A minibinder for a LemA family protein

A phenylalanine ends the target's chain, its ring at the tip of a proline-containing tail. That tail and a neighbouring helical surface form the binding site studied here, on a LemA family protein from Pseudomonadota. The binder is a helical miniprotein of 80 residues. All structures and changes in binding described here come from computation, and none has been measured.

Target sequence: MRKWLTAFIVFATLALSGCGYNTLQSTDEQINAAWSEVLNQYQRRADLVPNLVNVVKGYASHEKEVLETVTNARAKVGSIQATPELVNDEQAFAKFQAAQGELTSALSRLLVVAENYPQLKADAGFRDLQAQLEGTENRIAVARNRYIKAVQEYNVTVRSFPTNLTAMLFGMKTKPNFTVENEKAIATPPKVEF

Starting binder: SYRRRVMMEILARATKEATDFVKDNPDKSPEEHVDEGSKIAKEATETIKERLGLTDEDALFILYRIRERLFKVIFDAIQQ

Folding the sequences together gives this model.
């Protein structure tokens, strides 16, 4: 009698594992890899800020508010512990995303201010930092897209029958994803409608 | 209105340019496609700014909106 109960349990476990366990594991690993790339690119952007501020300050020392805004936004993203575990904490993920959005907005405003300083625009160090920032932001977009796609696939699989039963057995839950609401830190809307 | 028509025309042209680049360059990486998309967005924004007399702040917002749309279009085109 115990032999048949044991055989049933083994068979049910193997059948449930065959119902998407490999997909759940594969997509979970893709999320971790994509998240590491997102973190690396955001760190690269944050690391550009001190040099960018120093170059701009050399030409536009009177722009204290804009320079302080960028410096404070960089400090805020640096105060958030960006760990692999962030992908499992929706509230911490939202705070991280919002802080990064604030840095995006602050950097964009700094670049607008730089348009008023022809000697700064011509500075080779400034142009190099500006190119590095643009390239990094483009890589952030690519890394975020990979993360979004990986999380979407994983969350669909976790919630879909029969893999939702497998996910429940192994304690696998949905993960937070990037949303437009968390990126609303971009500057005041223009008067021109789009 | 005139303003909306100008913006839609320029956005449509930028969108086509971005998708054509993806289709014409299938061997390029997603990073390279996004780099070109970012360049296209900047050019479109400058054209809009000049034709509509926008402030630098208004142009910044338009640039963000155009980049967002072009990146989405580029990522969709790459998947095809």
């Amino acid at each position: 009698m115990r032999k048949w109960l044991t055989a049933f349990i083994v068979f049910a476990t193997l059948a449930l594992s065959g119902c998407g366990y490999n997909t759940l594991q594969s997509t979970d690993e893709q999320i971790n890899a994509a998240w590491s790339e997102v973190l690396n690119q955001y760190q690269r952007r944050a690391d550009l800020v001190p040099n960018l501020v120093n170059v701009v300050k050399g030409y536009a020392s009177h722009e204290k508010e804009v320079l302080e805004t960028v410096t404070n936004a960089r400090a805020k993203v640096g105060s958030i512990q960006a760990t692999p575990e962030l992908v499992n904490d929706e509230q911490a993920f939202a705070k991280f995303q919002a802080a990064q959005g604030e840095l995006t907005s602050a950097l964009s405003r700094l670049l607008v201010v730089a348009e008023n300083y022809p000697q700064l625009k011509a500075d080779a160090g400034f142009r190099d930092l500006q190119a590095q920032l643009e390239g990094t932001e483009n890589r952030i977009a690519v890394a975020r897209n990979r993360y979004i796609k990986a999380v979407q696939e994983y969350n669909v699989t976790v919630r879909s029958f029969p893999t939702n039963l497998t996910a429940m057995l192994f304690g696998m839950k949905t993960k937070p994803n990037f949303t437009v609401e968390n990126e609303k830190a971009i500057a005041t809307p223009p008067k021109v409608e789009f | 209105s005139y303003r909306r028509r100008v913006m839609m025309e320029i956005l449509a042209r930028a969108t086509k340019e971005a998708t054509d680049f993806v289709k014409d360059n299938p061997d390029k990486s997603p990073e390279e496609h996004v780099d070109e998309g970012s360049k296209i967005a900047k050019e479109a924004t400058e054209t809009i700014k000049e034709r509509l007399g926008l402030t630098d702040e208004d142009a910044l917002f338009i640039l963000y909106r155009i980049r967002e749309r072009l990146f989405k279009v580029i990522f969709d085109a790459i998947q095809q």

In the starting model, the binder's first helix meets the tail, with M7 and L11 against target F194. Its second helix runs past target E134, N138 and V142. Its third reaches target S108 and V112, the tail, and target A141, V142 and N145. Every edit is to the binder, and each variant is compared with its parent, the best design so far.

Q: Is predicted complex formation favoured or disfavoured by F61I and R65I, both in the third helix?

A: Neither; it is about the same, and the parent stays. I61 rests on target P190 as the phenylalanine did, while position 65 moves from target F194 to P189 and P190. The tail seems to accept branched hydrocarbon side chains here, without rewarding them.

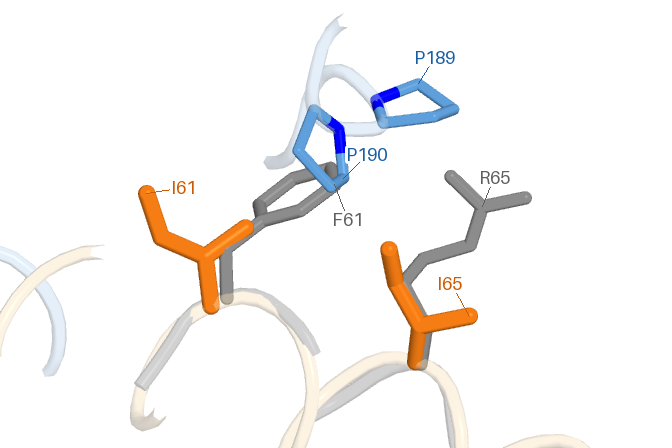
F61I and R65I near target P189 and P190, with the old binder overlaid on the new pose, old side chains gray, new ones orange and target residues blue. Here and below, any dashes link polar atoms that lie close in one sampled model; a bond that most other predictions lack is treated as absent in the text.

Q: Is the variant with I66M and F75L, also in the third helix, a stronger binder in the model?

A: No, it is predicted to be far weaker, with no reliable placement on the target. In the parent, I66 only grazes target F194, whereas F75 lies across target A141, V142 and N145. Leucine may cover that patch less well than a ring, but either edit could be responsible.

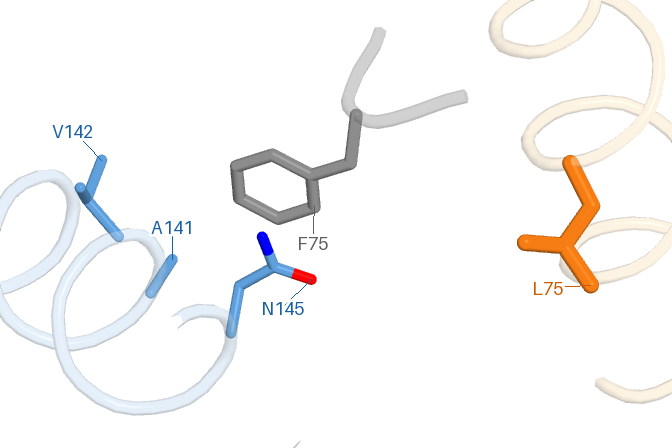
F75L on the parent's pose, beside target A141, V142 and N145.

Q: I'd welcome your opinion: does R67N, in the third helix, push predicted affinity up or down?

A: Down, a long way, and the model cannot settle on a complex. R67 makes only glancing contact with target E137 and N138. Even so, its length and positive charge may matter beside that acidic residue, and asparagine offers neither.

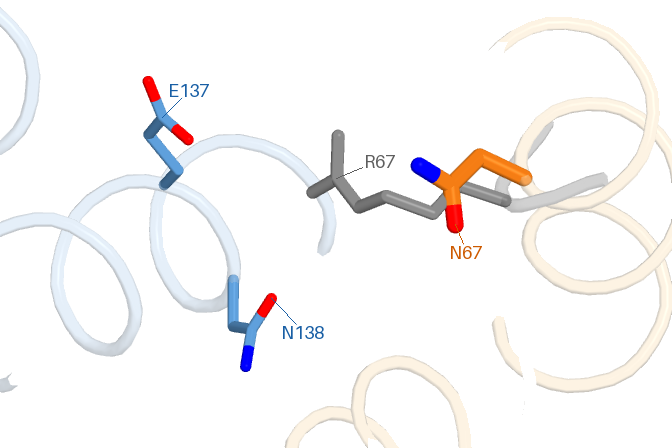
R67N on the parent's pose, beside target E137 and N138.

Q: I'm curious whether D58R with F75M, near opposite ends of the third helix, leaves the target more firmly bound in the model.

A: No, much less firmly, with no dependable binding arrangement. In the parent, D58 lies against target P190 and F75 covers target A141, V142 and N145. Replacing the F75 ring again accompanies a large loss, which suggests it matters, although the charge reversal at 58 could also contribute.

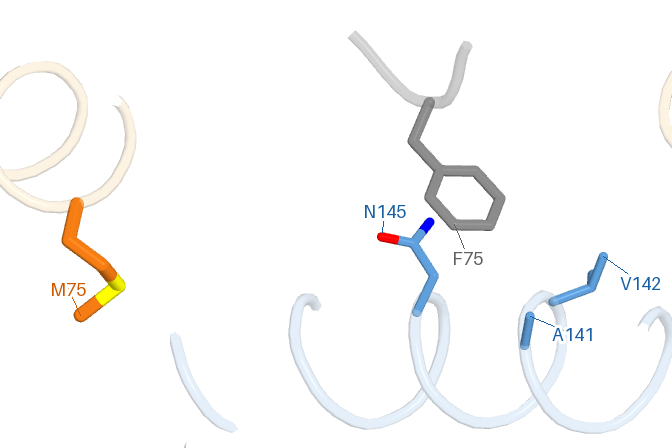
F75M on the parent's pose, beside target A141, V142 and N145.

Q: Does pairing K39E in the second helix with F61Y in the third raise, lower or preserve predicted binding?

A: It raises it, and this variant becomes the parent. Y61 extends the old contact with target P190 to P189, and rings often stack well on proline. K39 had no lasting contact, while E39 sits near the like charge of target E134, hardly an obvious benefit. Binder E31 also loses its unfavourable closeness to target E37. Neither edit can be credited alone.

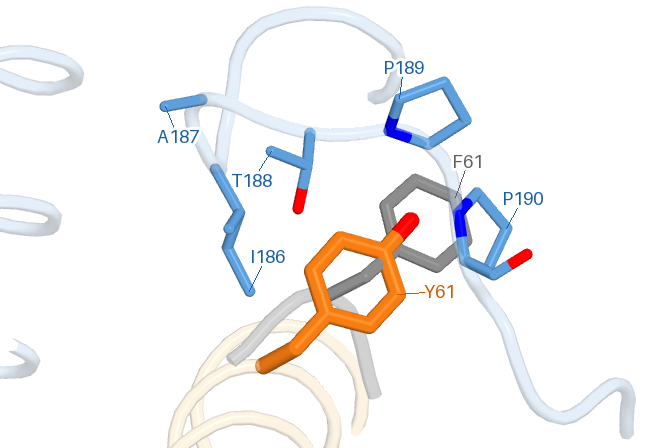
F61Y beside target I186, A187, T188, P189 and P190.

Q: Is it correct that L60Y, in the third helix, outperforms the parent in predicted binding?

A: No, the two are on par, so L60 stays. The leucine touches target V112, and the tyrosine reaches target S108 and L111 as well. Binder Y64, however, loses its contact with S108, so the larger ring may simply take over its neighbour's surface.

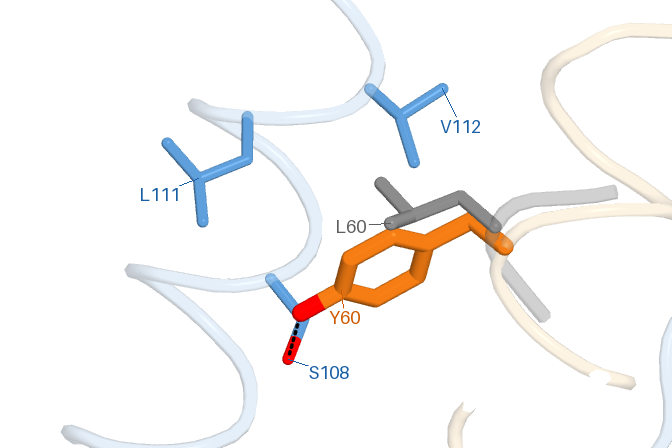
L60Y beside target S108, L111 and V112.

Q: Does Y64D, in the third helix, favour or disfavour formation of the modelled complex?

A: It strongly disfavours it, leaving no trustworthy bound structure. The parent's Y64 rests against target S108. Aspartate removes that broad ring and substitutes a short, charged group that is costly to shield from water, a plausible mismatch for this spot.

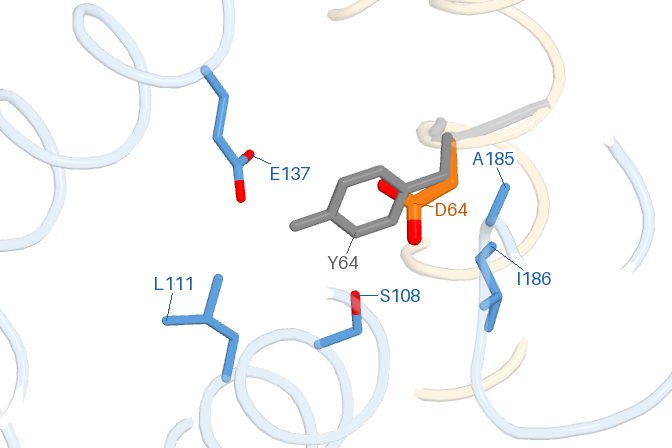
Y64D on the parent's pose, with target S108, L111, E137, A185 and I186.

Q: Is the R3E variant, edited at the start of the first helix, expected to bind more strongly?

A: No, it is predicted to be weaker. Neither side chain keeps in touch with the target, though binder Y61 loses its contact with target P190. The contacts at position 3 do not explain the result.

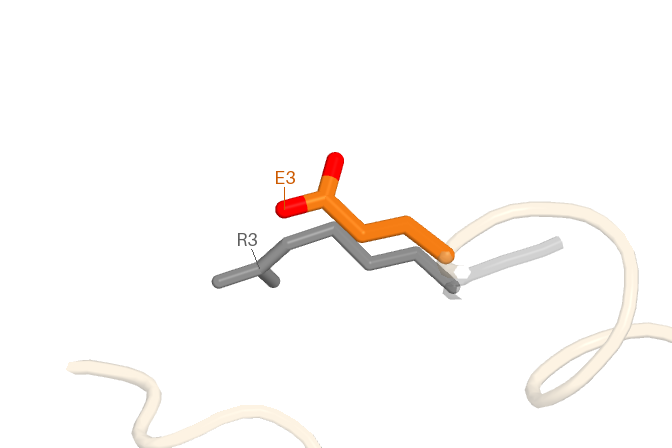
R3E, with no target residue close enough to be drawn.

Q: Which way would you expect V34N, in the second helix, to push the computed affinity?

A: Sharply down, with no convincing complex. V34 nestles against target N138 and V142. Asparagine is similar in size but polar, and less inclined to form a helix, so this spot probably needs a compact, water-avoiding side chain.

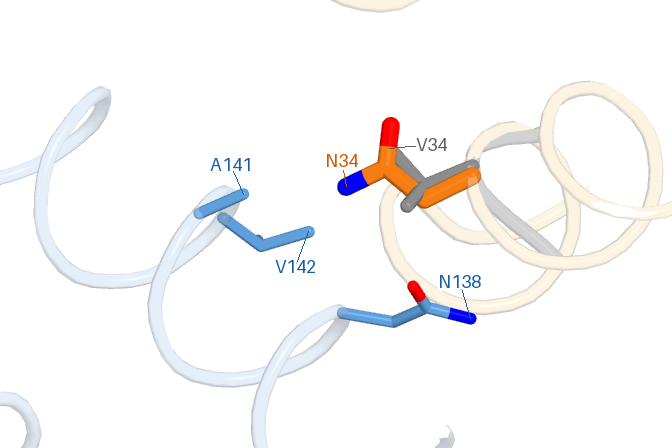
V34N on the parent's pose, beside target N138, A141 and V142.

Q: I'd appreciate your insight: is the target predicted to be held more firmly after F71Y, in the third helix?

A: No, less firmly. The ring still sits on target A141, and its new hydroxyl forms a hydrogen bond to target N138. Meanwhile binder R67 gives up the hydrogen bond it makes to N138 in the parent and forms a salt bridge with target E137. The hydroxyl may displace an existing partner, so a new bond need not be a net gain.

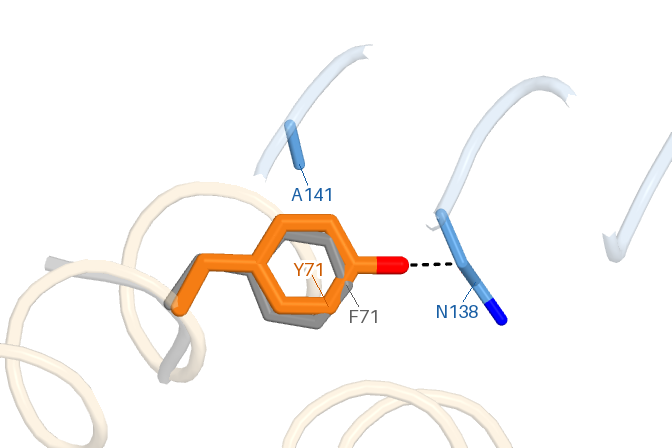
F71Y beside target N138 and A141.

Q: Does I62T, in the third helix, raise, lower or preserve computed binding?

A: It roughly preserves it, and I62 stays. Isoleucine contacts target F194, whereas the smaller, more polar threonine only brushes target V192. Binder Y61 trades target P190 for V112, and binder R67 loses its bond to target N138. The interface appears able to absorb this rearrangement.

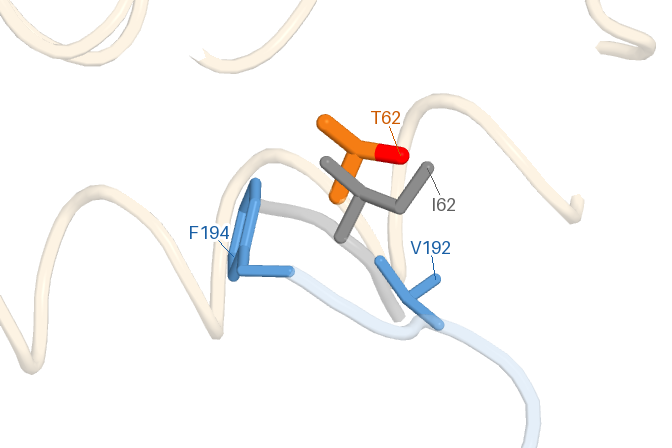
I62T beside target V192 and F194.

Q: Would it be correct to say that L54I, in the loop before the third helix, beats the parent in predicted binding?

A: No, it falls far short, and its position on the target becomes uncertain. L54 touched target V192 in the starting design but has no persistent contact in this parent, so the contacts offer little explanation. Isoleucine branches closer to the backbone and might disturb the binder's own loop.

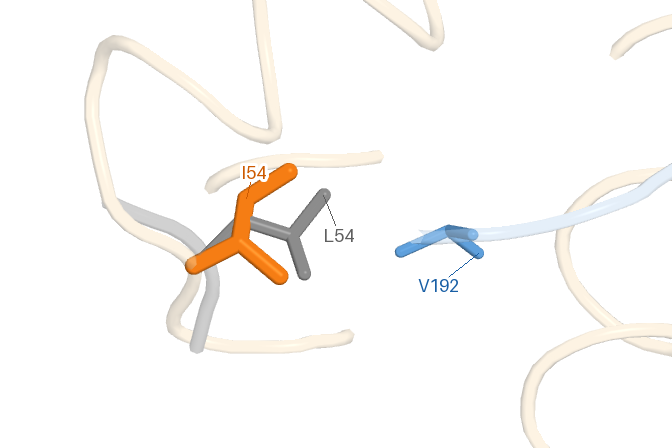
L54I on the parent's pose, near target V192.

Q: Is complex formation predicted to be favoured or disfavoured by R4W, in the first helix?

A: Disfavoured. Both side chains lie against target F194, and the variant even adds a contact between binder Q79 and target K149. Arginine may suit the acidic end of the tail better, since R4 formed a salt bridge with target E193 in the starting model.

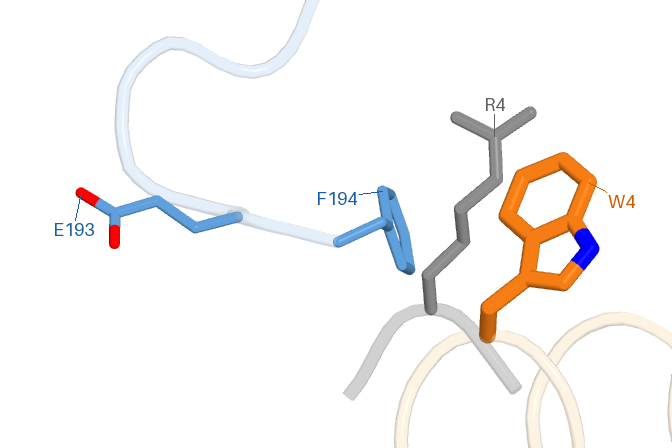
R4W beside target E193 and F194.

Q: Does E39Y, in the second helix, make a stronger binder in the model?

A: No, it is predicted to be weaker. Tyrosine removes the like-charge pairing with target E134 but finds no steady partner, while binder Q79 gains contact with target K149. These changes do not account for the loss; glutamate may instead help the binder's own helix.

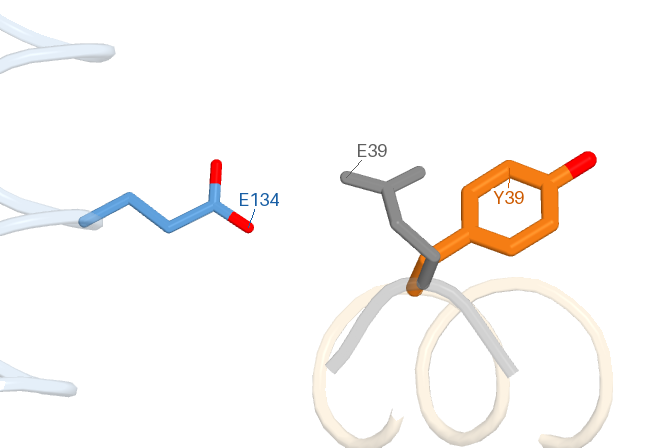
E39Y near target E134.

Q: In your opinion, do M7S in the first helix and R67V in the third push predicted affinity up or down?

A: Far down, and no credible complex emerges. In the parent, M7 lies on target F194 and R67 hydrogen-bonds to target N138. Serine offers little nonpolar surface, and valine's side chain cannot hydrogen-bond. The blame cannot be divided, though the result agrees with R67N.

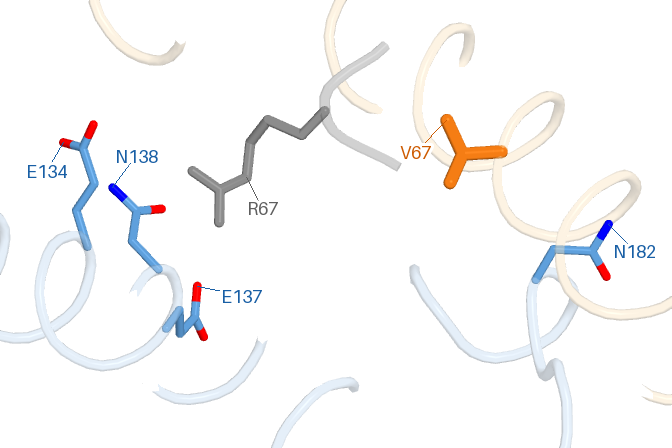
R67V on the parent's pose, with target E134, E137, N138 and N182.

Q: I'm curious whether D58Y and R67K, both in the third helix, give a firmer predicted hold on the target.

A: Yes, firmer, and both edits pass into the new parent. D58 only skimmed target K191, whereas Y58 settles against the nonpolar target V192. K67 keeps the positive charge and the hydrogen bond to target N138. Binder S38 and F71 gain contact with N138 as binder D35 loses its bond there; binder Q79 reaches target K149, and binder Y64 leaves target S108. The new ring is a plausible source of the gain, but it is not tested alone.

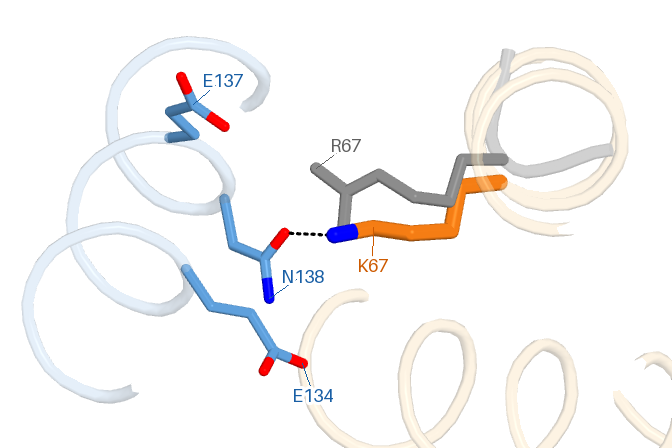
R67K beside target E134, E137 and N138.

Q: Does Y61L, in the third helix, raise, lower or preserve predicted binding?

A: It raises it, and this variant becomes the parent. Tyrosine touched target V112 and P189; leucine touches V112 and P190. Binder L60 gains contact with target E115, and binder Y64 returns to target S108. With Y58 now present, a smaller nonpolar side chain may fit better between the target's helix and tail.

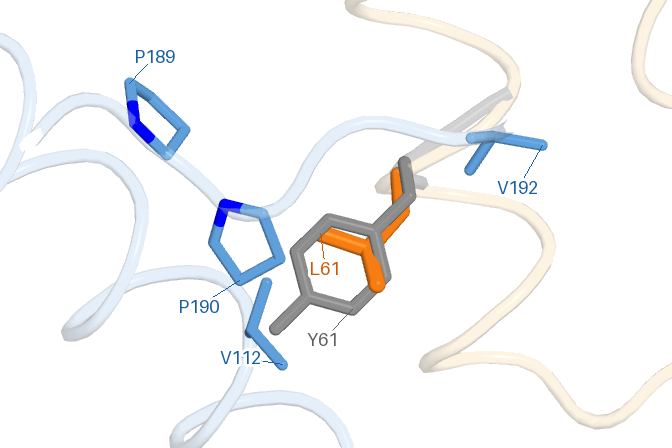
Y61L beside target V112, P189, P190 and V192.

Q: Is it correct that Y64D with E68Q, both in the third helix, outperforms the parent in the model?

A: No, its predicted binding is weaker, so the parent stays. D64 loses the tyrosine's contact with target S108, and Q68 loses the glutamate's faint touch on target K191. Binder L60, L61 and R69 also lose contact with target L111, V112 and F194, respectively. The drop is milder than with Y64D earlier, but both the parent and the accompanying edit differ.

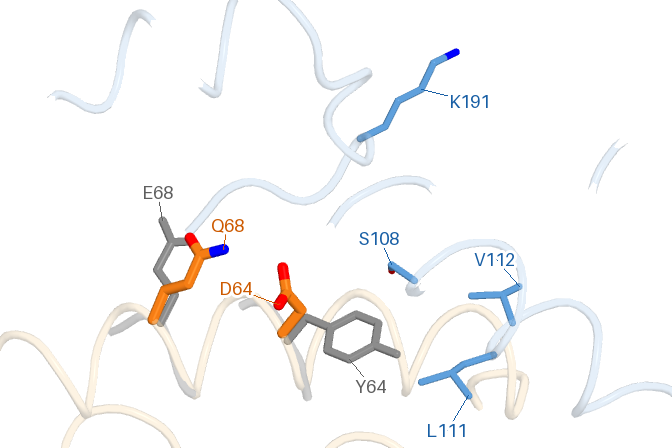
Y64D and E68Q with target S108, L111, V112 and K191.

The best design overall carries K39E, D58Y, F61L (by way of tyrosine) and R67K. It is predicted to bind far better than the start, with a confidently modelled interface.

Final binder: SYRRRVMMEILARATKEATDFVKDNPDKSPEEHVDEGSEIAKEATETIKERLGLTDEYALLILYRIKERLFKVIFDAIQQ

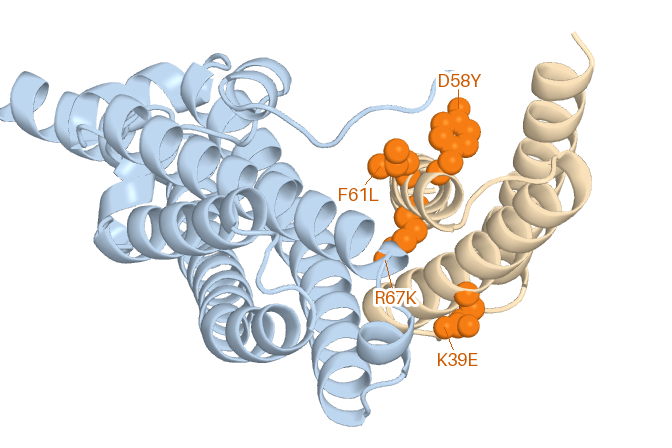
The whole final complex, with the target pale blue, the binder pale orange and side chains that differ from the start as orange spheres.

So what does this target want? Along its tail, the predictions favour largely nonpolar cover. Binder R4, M7, M8, L11, R65, I66 and R69 surround target F194, while binder Y58 and I62 meet target V192. Leucine at binder position 61 bridges target V112 and P190, and the ring of binder Y64 rests on target S108.

Around target N138, A141 and V142, the predictions favour a compact valine at binder position 34, phenylalanine at 71 and probably at 75, and a long, positive side chain at 67 that can hydrogen-bond to N138. Salt bridges border this patch, joining binder E31, D35 and K42 to target R146, R139 and E134, respectively, though no variant tests them directly.

Binder positions 60 and 62 tolerate the substitutions tried. The predictions argue against asparagine at 34, aspartate at 64, a short side chain at 67, a hydroxyl on the ring at 71 and tryptophan at 4. They also favour keeping binder R3, E39 and L54, whose value is not evident from their contacts with the target.